Engineer: An arginine stands out on a loop at this site on a phosphoglycerate mutase from Bacilli, within reach of a nanobody's CDR3.

The target sequence is: MIKIVYLMRHGQTLFNELKKVQGWCDSPLTELGKEQARQARKYFQSQGIQFGQAYASTQERACDTLEIVCDLPYQRKKGLKEWNFGRFEGEPEFLNPALPYGDFFVYYGGESQEQLMQRMNDTMQAIMQEVNNDLPTLVVSHGAACRNFMRVWEEFAKTDTHQRLGNCCILKFAYEDEKFILLEIVNPNEAEKK

The starting nanobody is: EVQLVESGGGLVQPGGSLTLSCAASGFTFSDADMAWYRQAPGKKRELVAFISDDGRTHYMDSVKGRFTISRDNAKNSVYLQMNSLRAEDTAVYYCAAIFYEENYASWGQGTLVTVSS

Predicted starting complex, target first:
Amino acid sequence: MIKIVYLMRHGQTLFNELKKVQGWCDSPLTELGKEQARQARKYFQSQGIQFGQAYASTQERACDTLEIVCDLPYQRKKGLKEWNFGRFEGEPEFLNPALPYGDFFVYYGGESQEQLMQRMNDTMQAIMQEVNNDLPTLVVSHGAACRNFMRVWEEFAKTDTHQRLGNCCILKFAYEDEKFILLEIVNPNEAEKK
Amino acid sequence: EVQLVESGGGLVQPGGSLTLSCAASGFTFSDADMAWYRQAPGKKRELVAFISDDGRTHYMDSVKGRFTISRDNAKNSVYLQMNSLRAEDTAVYYCAAIFYEENYASWGQGTLVTVSS
Repeated sequence: MIKIVYLMRHGQTLFNELKKVQGWCDSPLTELGKEQARQARKYFQSQGIQFGQAYASTQERACDTLEIVCDLPYQRKKGLKEWNFGRFEGEPEFLNPALPYGDFFVYYGGESQEQLMQRMNDTMQAIMQEVNNDLPTLVVSHGAACRNFMRVWEEFAKTDTHQRLGNCCILKFAYEDEKFILLEIVNPNEAEKK
Repeated sequence: EVQLVESGGGLVQPGGSLTLSCAASGFTFSDADMAWYRQAPGKKRELVAFISDDGRTHYMDSVKGRFTISRDNAKNSVYLQMNSLRAEDTAVYYCAAIFYEENYASWGQGTLVTVSS
């Protein structure tokens, strides 16, 4: 049985606006962040999408985004949290090392890139194995978490993976034979810019 | 879509100067952090210089005092002034737009700089 999951990044937060490192720390959605979530909701409605189940990171910015996007009760999963940047949490983003980060943050009490990839994949697998109906699943997570989950499965992607993952971007996956096949990336807020 | 187009590369003698330019489109340039990376044959791509949206700059140690990154938000452009060039500066130079929160950088196609007598 082929299952559909929409993996979504949360809306803009205060730390996004201030360009501060925001992994396991948290800051509130901005008014723009809330509007971005409303635009994502409108996108799902325009596509006739009705979710059967919903999941969010335990971080409040993801929960608050999900609550604007849909009306379902939802489960919170620690495995959907952003990259843990350790002692860099709250520091200016420009202090981050050059990409790729690899193991850099392990030395500061955070996670490696490999650890993030593993926990995101394990969590997404568990979520999809729990799904027992024909309706699509909504999952709200974070920018680097979504990006790195996409990287785990990029060889199966059916669309260009070299795209922006803006606030409230939506990654559509098919789930079949324990594989995630990226079908589409939608940036509902950028699609309205000209 | 993010588009970055580099120019200004070429052959230059040691001690010479070059200015690299990068024209950007497809995103709000004034809000973006920009960088120059380089990649020499057989080596990994490395950050050379960084400029934040509000003009703060940072450089790798080996280019400090020789290279200057700047931006012109009215022209959606970023520049790398390279002075006192050395043979070890030979590389393909890439303009990048850095999206920290997405763990992603968008890259241009690169421009070759060769420092040779």

Analyst: That is target Arg164, numbering sequentially along each chain rather than by an antibody scheme. Every structure here is modeled, and every verdict on binding is a prediction drawn from it, not a measurement.

Engineer: The first trial mutates the binder's CDR2 with p.Asp54Glu. What happens?

Analyst: It ranks about level with the start, which remains the running best. Neither the shorter acid nor the longer one keeps a steady contact with the target.

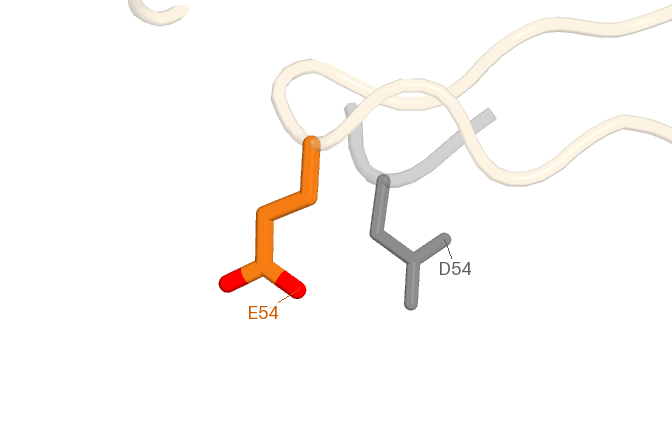
Binder p.Asp54Glu, old side chain gray and new orange; target residues, blue in close-ups, are too distant to appear here. Only one of the repeated predictions is pictured each time, with dashes for its possible hydrogen bonds; the text counts only contacts that most of the models share.

Engineer: And p.Thr28Ser + p.Asp53Asn, in CDR1 and CDR2?

Analyst: The ranking hardly moves, so neither is kept. Position 28 makes no lasting contact either way. Asn53 only brushes target Lys19, where Asp53 forms a salt bridge, suggesting that this bridge is dispensable.

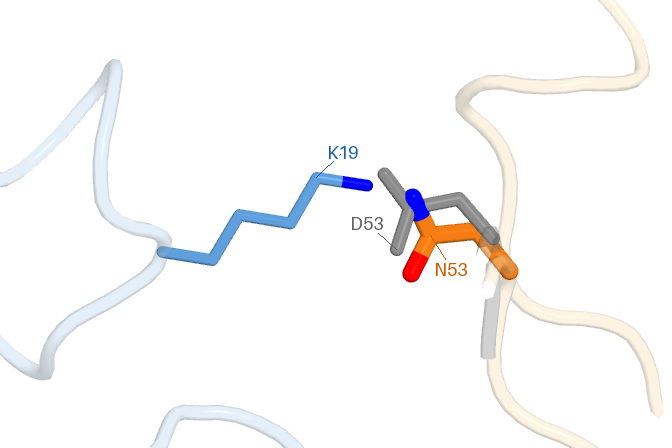
Binder p.Asp53Asn beside target Lys19.

Engineer: What about p.Glu102Ile, in CDR3?

Analyst: It is a far poorer predicted binder. Glu102 forms salt bridges with target Arg147 and Arg164 and hydrogen-bonds to the backbone of target Leu165. An isoleucine side chain can do neither, which may be why the variant cannot be placed reliably.

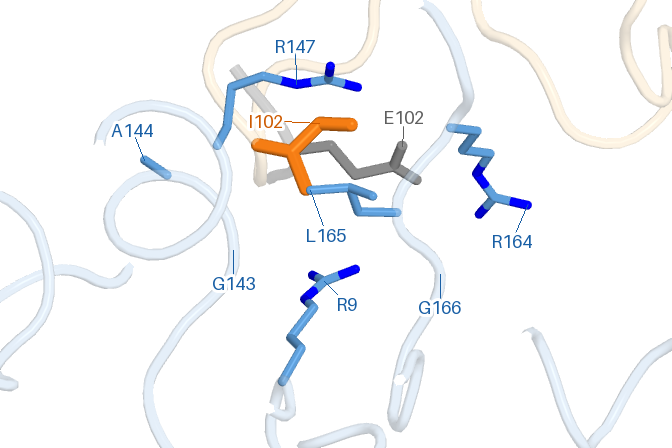
Binder p.Glu102Ile among target Arg147, Arg164 and Leu165.

Engineer: How does p.Phe99Ile fare, in the same loop?

Analyst: It roughly ties with the start and is set aside. Isoleucine rests against target Arg164 as phenylalanine does, so a ring seems unnecessary. Other contacts shift, with binder Asp31 gaining a salt bridge to that arginine, for no net benefit.

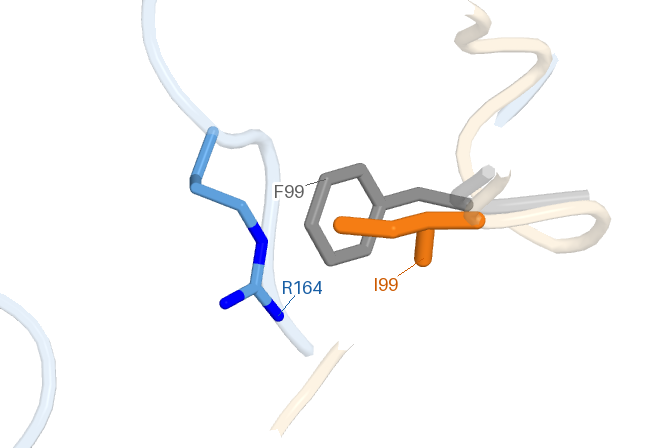
Binder p.Phe99Ile beside target Arg164.

Engineer: And p.Phe99Trp + p.Glu102Trp?

Analyst: The calculation disfavors the pair. Position 99 loses its hold on target Arg164. Trp102 lies against target Gly143, Arg147, Arg164 and Leu165, but without glutamate's salt bridges and hydrogen bonds. Bulk may be a poor substitute for charge, though either mutation could contribute.

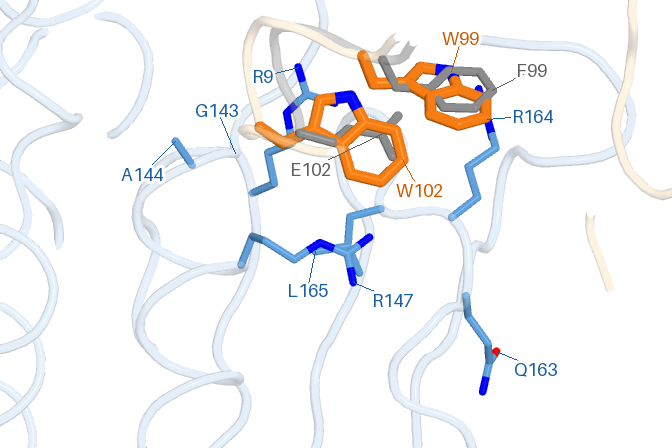
Binder p.Phe99Trp + p.Glu102Trp with target Gly143, Arg147, Arg164 and Leu165.

Engineer: What does p.Asn103Gly do, further along CDR3?

Analyst: It leaves the ranking about the same and is not kept. Asn103 sits against target Trp83 and Ala144 and hydrogen-bonds to target Asn148 and Arg151, whereas glycine only skims that pocket. The contacts do not explain why this costs so little.

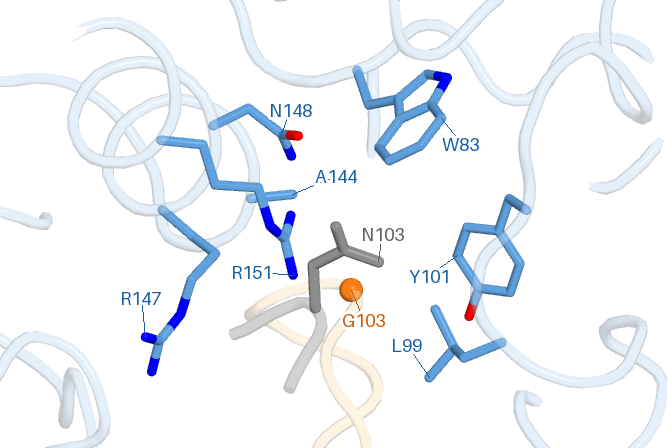
Binder p.Asn103Gly near target Trp83, Ala144, Asn148 and Arg151.

Engineer: How about p.His58Met + p.Glu102Trp, spanning CDR2 and CDR3?

Analyst: That ranks far lower. It removes both the histidine lying against target Phe94 and the glutamate bridging the target's arginines. No dependable pose emerges, so the new contacts are unknown and the loss cannot be apportioned.

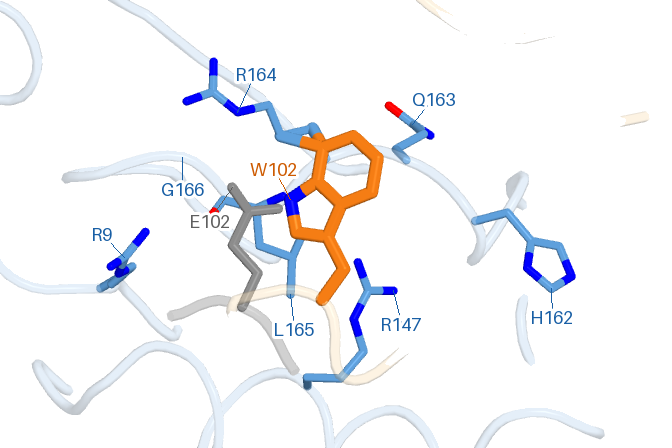
Binder p.Glu102Trp near target Arg147, His162 and Arg164.

Engineer: And p.Glu102Lys alone?

Analyst: It is far inferior by the score, with no trustworthy placement on the target. Lysine puts a positive charge where glutamate pairs with target Arg147 and Arg164, so attraction probably gives way to repulsion.

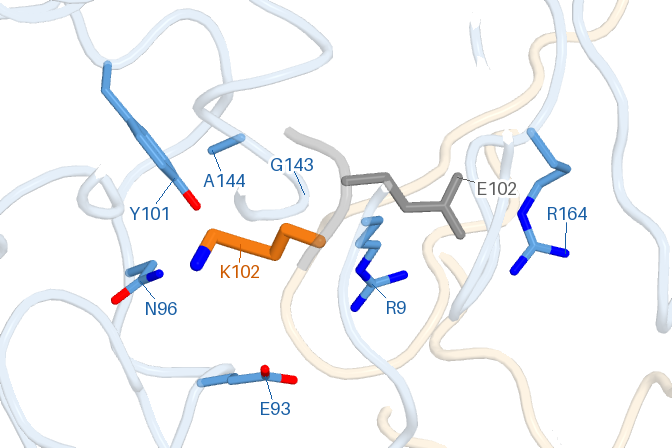
Binder p.Glu102Lys laid onto the earlier design's pose, with target Arg9, Glu93 and Arg164.

Engineer: What comes of p.Asn103Trp + p.Tyr104Phe, both in CDR3?

Analyst: A poorer predicted binder. Trp103 touches more surface, including target Leu99, Tyr101 and Gln113, but gives up asparagine's hydrogen bonds. Phe104, lacking a hydroxyl, loses the bond to the backbone of target His162, and binder Glu102 loses its salt bridge to target Arg147. Added packing apparently fails to repay these polar losses.

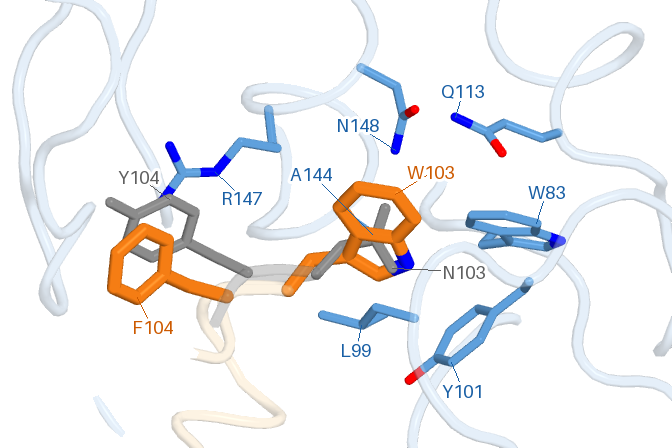
Binder p.Asn103Trp + p.Tyr104Phe with target Trp83, Leu99, Tyr101 and Arg147.

Engineer: And p.Tyr100Phe + p.Glu101Asp, also in CDR3?

Analyst: This pair ranks higher and becomes the running best. Phe100 keeps tyrosine's contacts with target Glu93, Phe94 and Asn96. Asp101 retains the salt bridge to target Arg9 and adds packing and a backbone hydrogen bond there, while letting go of target Asn16 and Ala144. Binder Tyr104 also gains contact with target Gln163 and Arg164. The shorter acid may seat the loop better, but neither mutation can take sole credit.

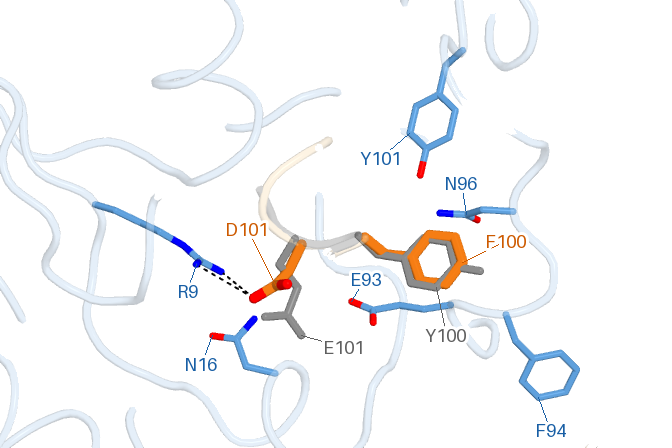
Binder p.Tyr100Phe + p.Glu101Asp with target Arg9, Glu93, Phe94 and Asn96.

Engineer: On that background, what does p.Thr28Val do in CDR1?

Analyst: The calculation shows no real preference, so threonine stays. Valine just grazes target Lys193 where threonine has no steady partner, probably too little to matter.

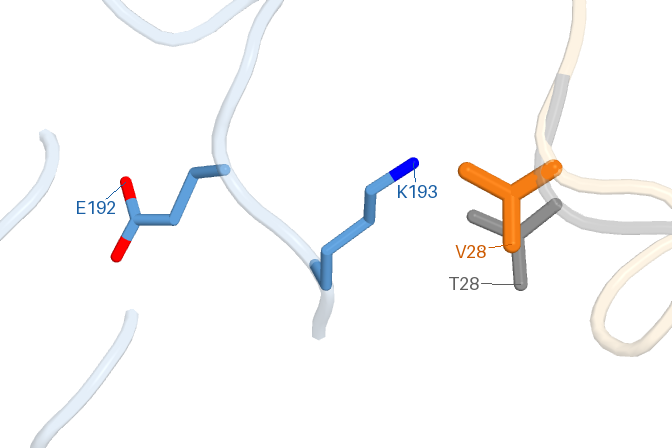
Binder p.Thr28Val near target Glu192 and Lys193.

Engineer: And p.Gly26Gln + p.Glu102Ile, in CDR1 and CDR3?

Analyst: The pair is strongly disfavored. Position 26 stays off the interface. Ile102 fits against target Arg9, Gly143 and Leu165, but the salt bridges to target Arg147 and Arg164 are gone. Since p.Glu102Ile also fares badly alone, it is the likely cause.

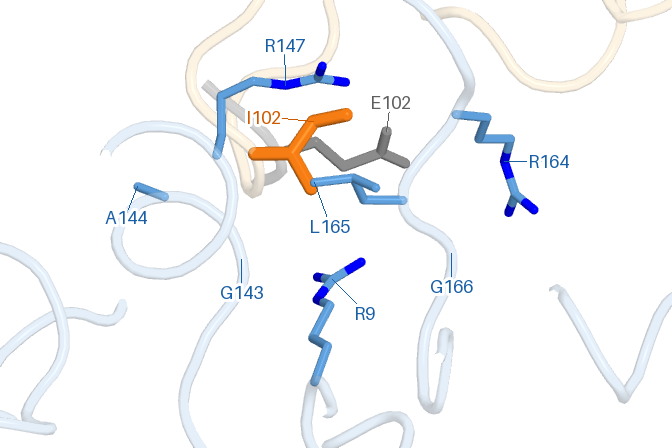
Binder p.Glu102Ile with target Arg9, Gly143 and Leu165.

Engineer: What about p.Phe99Trp by itself?

Analyst: It ranks about even and is not carried forward. The larger ring still leans on target Arg164. That points to Trp102 as the liability in the earlier double-tryptophan trial, although the background differs.

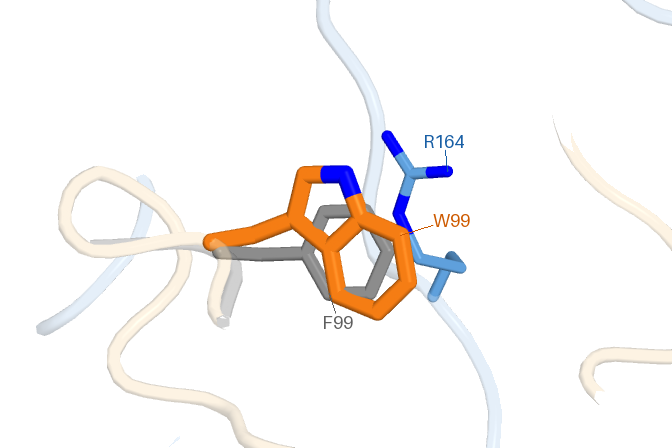
Binder p.Phe99Trp beside target Arg164.

Engineer: How does p.Asp54Glu fare on the running best?

Analyst: Here it is superior by the score and is kept. Neither acid has a steady target partner, and binder Asp101 loses its backbone hydrogen bond to target Arg9. The contacts explain neither the gain nor why the same mutation is neutral in the starting design.

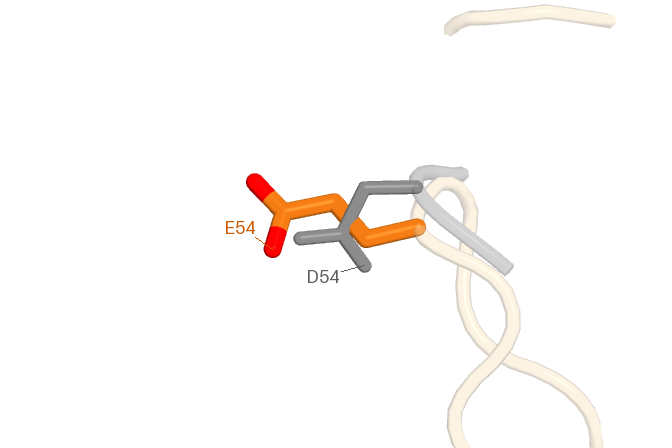
Binder p.Asp54Glu, with no target residue near enough to draw.

Engineer: And p.Ile98Thr, near the base of CDR3?

Analyst: It ranks far lower. Neither residue steadily touches the target, yet binder Asp31 and Asp53 each lose a contact with target Lys19, and binder Leu47 leaves target Ala98. Isoleucine may support the binding loops in a way that smaller, polar threonine cannot.

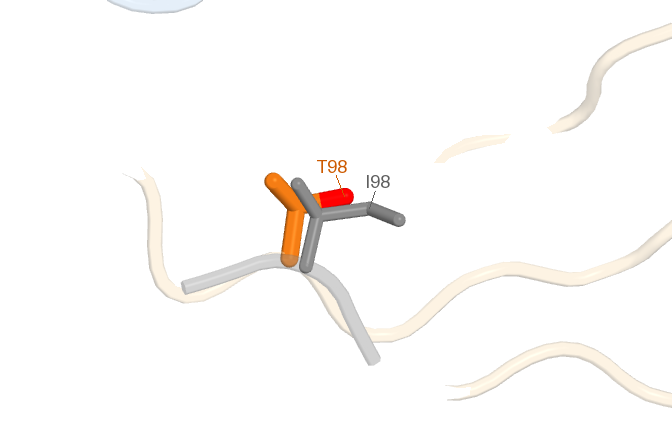
Binder p.Ile98Thr, with no target residue within drawing distance.

Engineer: What does p.Phe99Glu give?

Analyst: A much poorer predicted binder. Glu99 still lies against target Arg164 but forms no salt bridge, and binder Val2 loses contact with that arginine. With phenylalanine, isoleucine and tryptophan all tolerated, the position seems to need a hydrophobic side chain, even beside a positive charge.

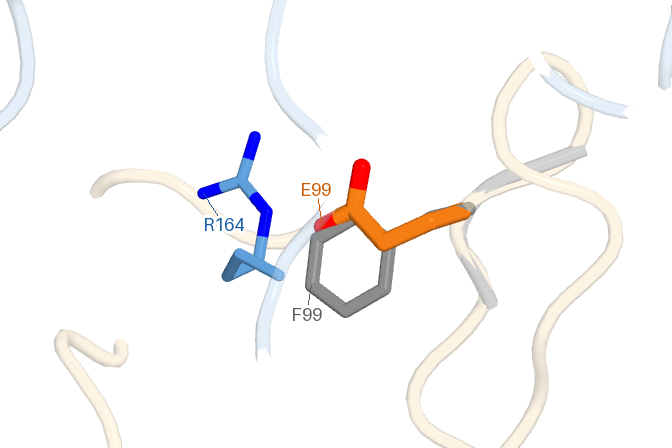
Binder p.Phe99Glu beside target Arg164.

Engineer: How about p.Arg56Trp, in CDR2?

Analyst: It is on a par with the running best, so arginine stays. Both side chains meet target Phe94, and tryptophan also reaches target Leu95, but the extra hydrophobic contact brings no clear predicted gain.

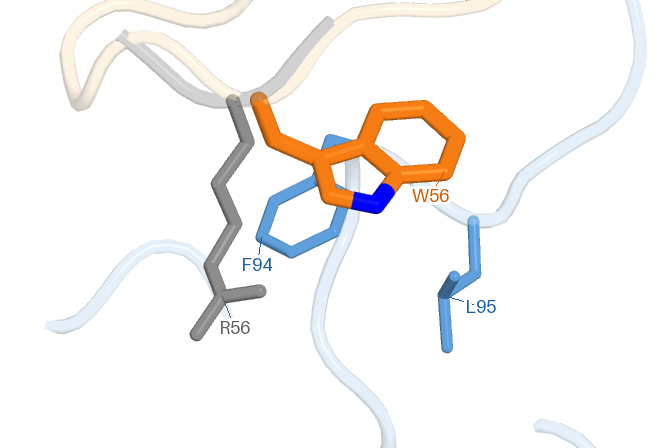
Binder p.Arg56Trp with target Phe94 and Leu95.

Engineer: And p.His58Lys, nearby?

Analyst: The calculation favors it, making it the running best. His58 has no steady contact in this background, whereas Lys58 lies along target Phe94 and hydrogen-bonds to the backbone of target Phe94 and Asn96. Its long, flexible chain plausibly brings an amino group to carbonyls that histidine misses.

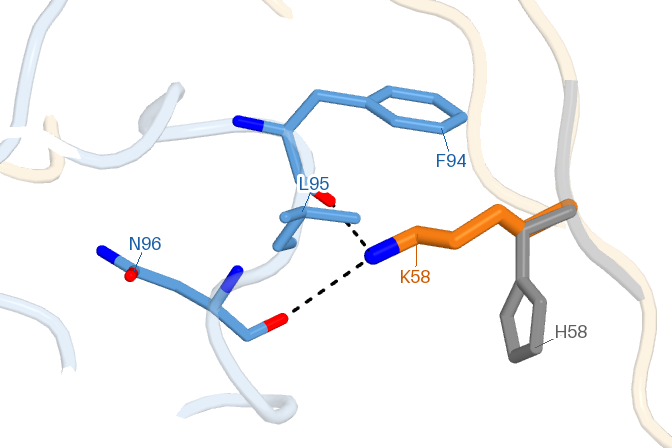
Binder p.His58Lys with target Phe94, Leu95 and Asn96.

Engineer: Which design ranks highest overall?

Analyst: The one carrying p.Asp54Glu + p.His58Lys + p.Tyr100Phe + p.Glu101Asp, a far better predicted binder than the start.

Its sequence is: EVQLVESGGGLVQPGGSLTLSCAASGFTFSDADMAWYRQAPGKKRELVAFISDEGRTKYMDSVKGRFTISRDNAKNSVYLQMNSLRAEDTAVYYCAAIFFDENYASWGQGTLVTVSS

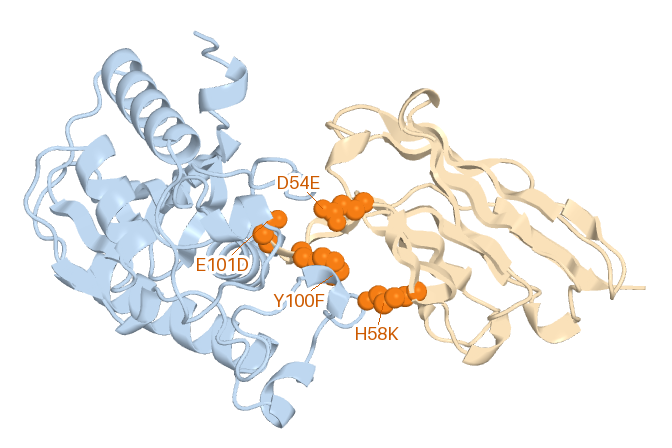
The final complex, target pale blue and binder pale orange, with side chains that differ from the start as orange spheres.

Engineer: So what does this target want from a binder?

Analyst: The predictions favor well-placed CDR3 acids: above all Glu102 between target Arg147 and Arg164, and also Asp101 at target Arg9, introduced together with Phe100. They favor a hydrophobic residue at binder position 99, Ile98 beside it, and Lys58 reaching the target's backbone. Binder Glu54 helps in one background, for unclear reasons.

They disfavor hydrophobic or positive replacements for Glu102, threonine at 98, glutamate at 99, and trading the hydrogen bonds of 103 and 104 together for bulk. In these models, extra contact surface alone earns little, while a charge or hydrogen-bond donor in a suitable place can matter much more.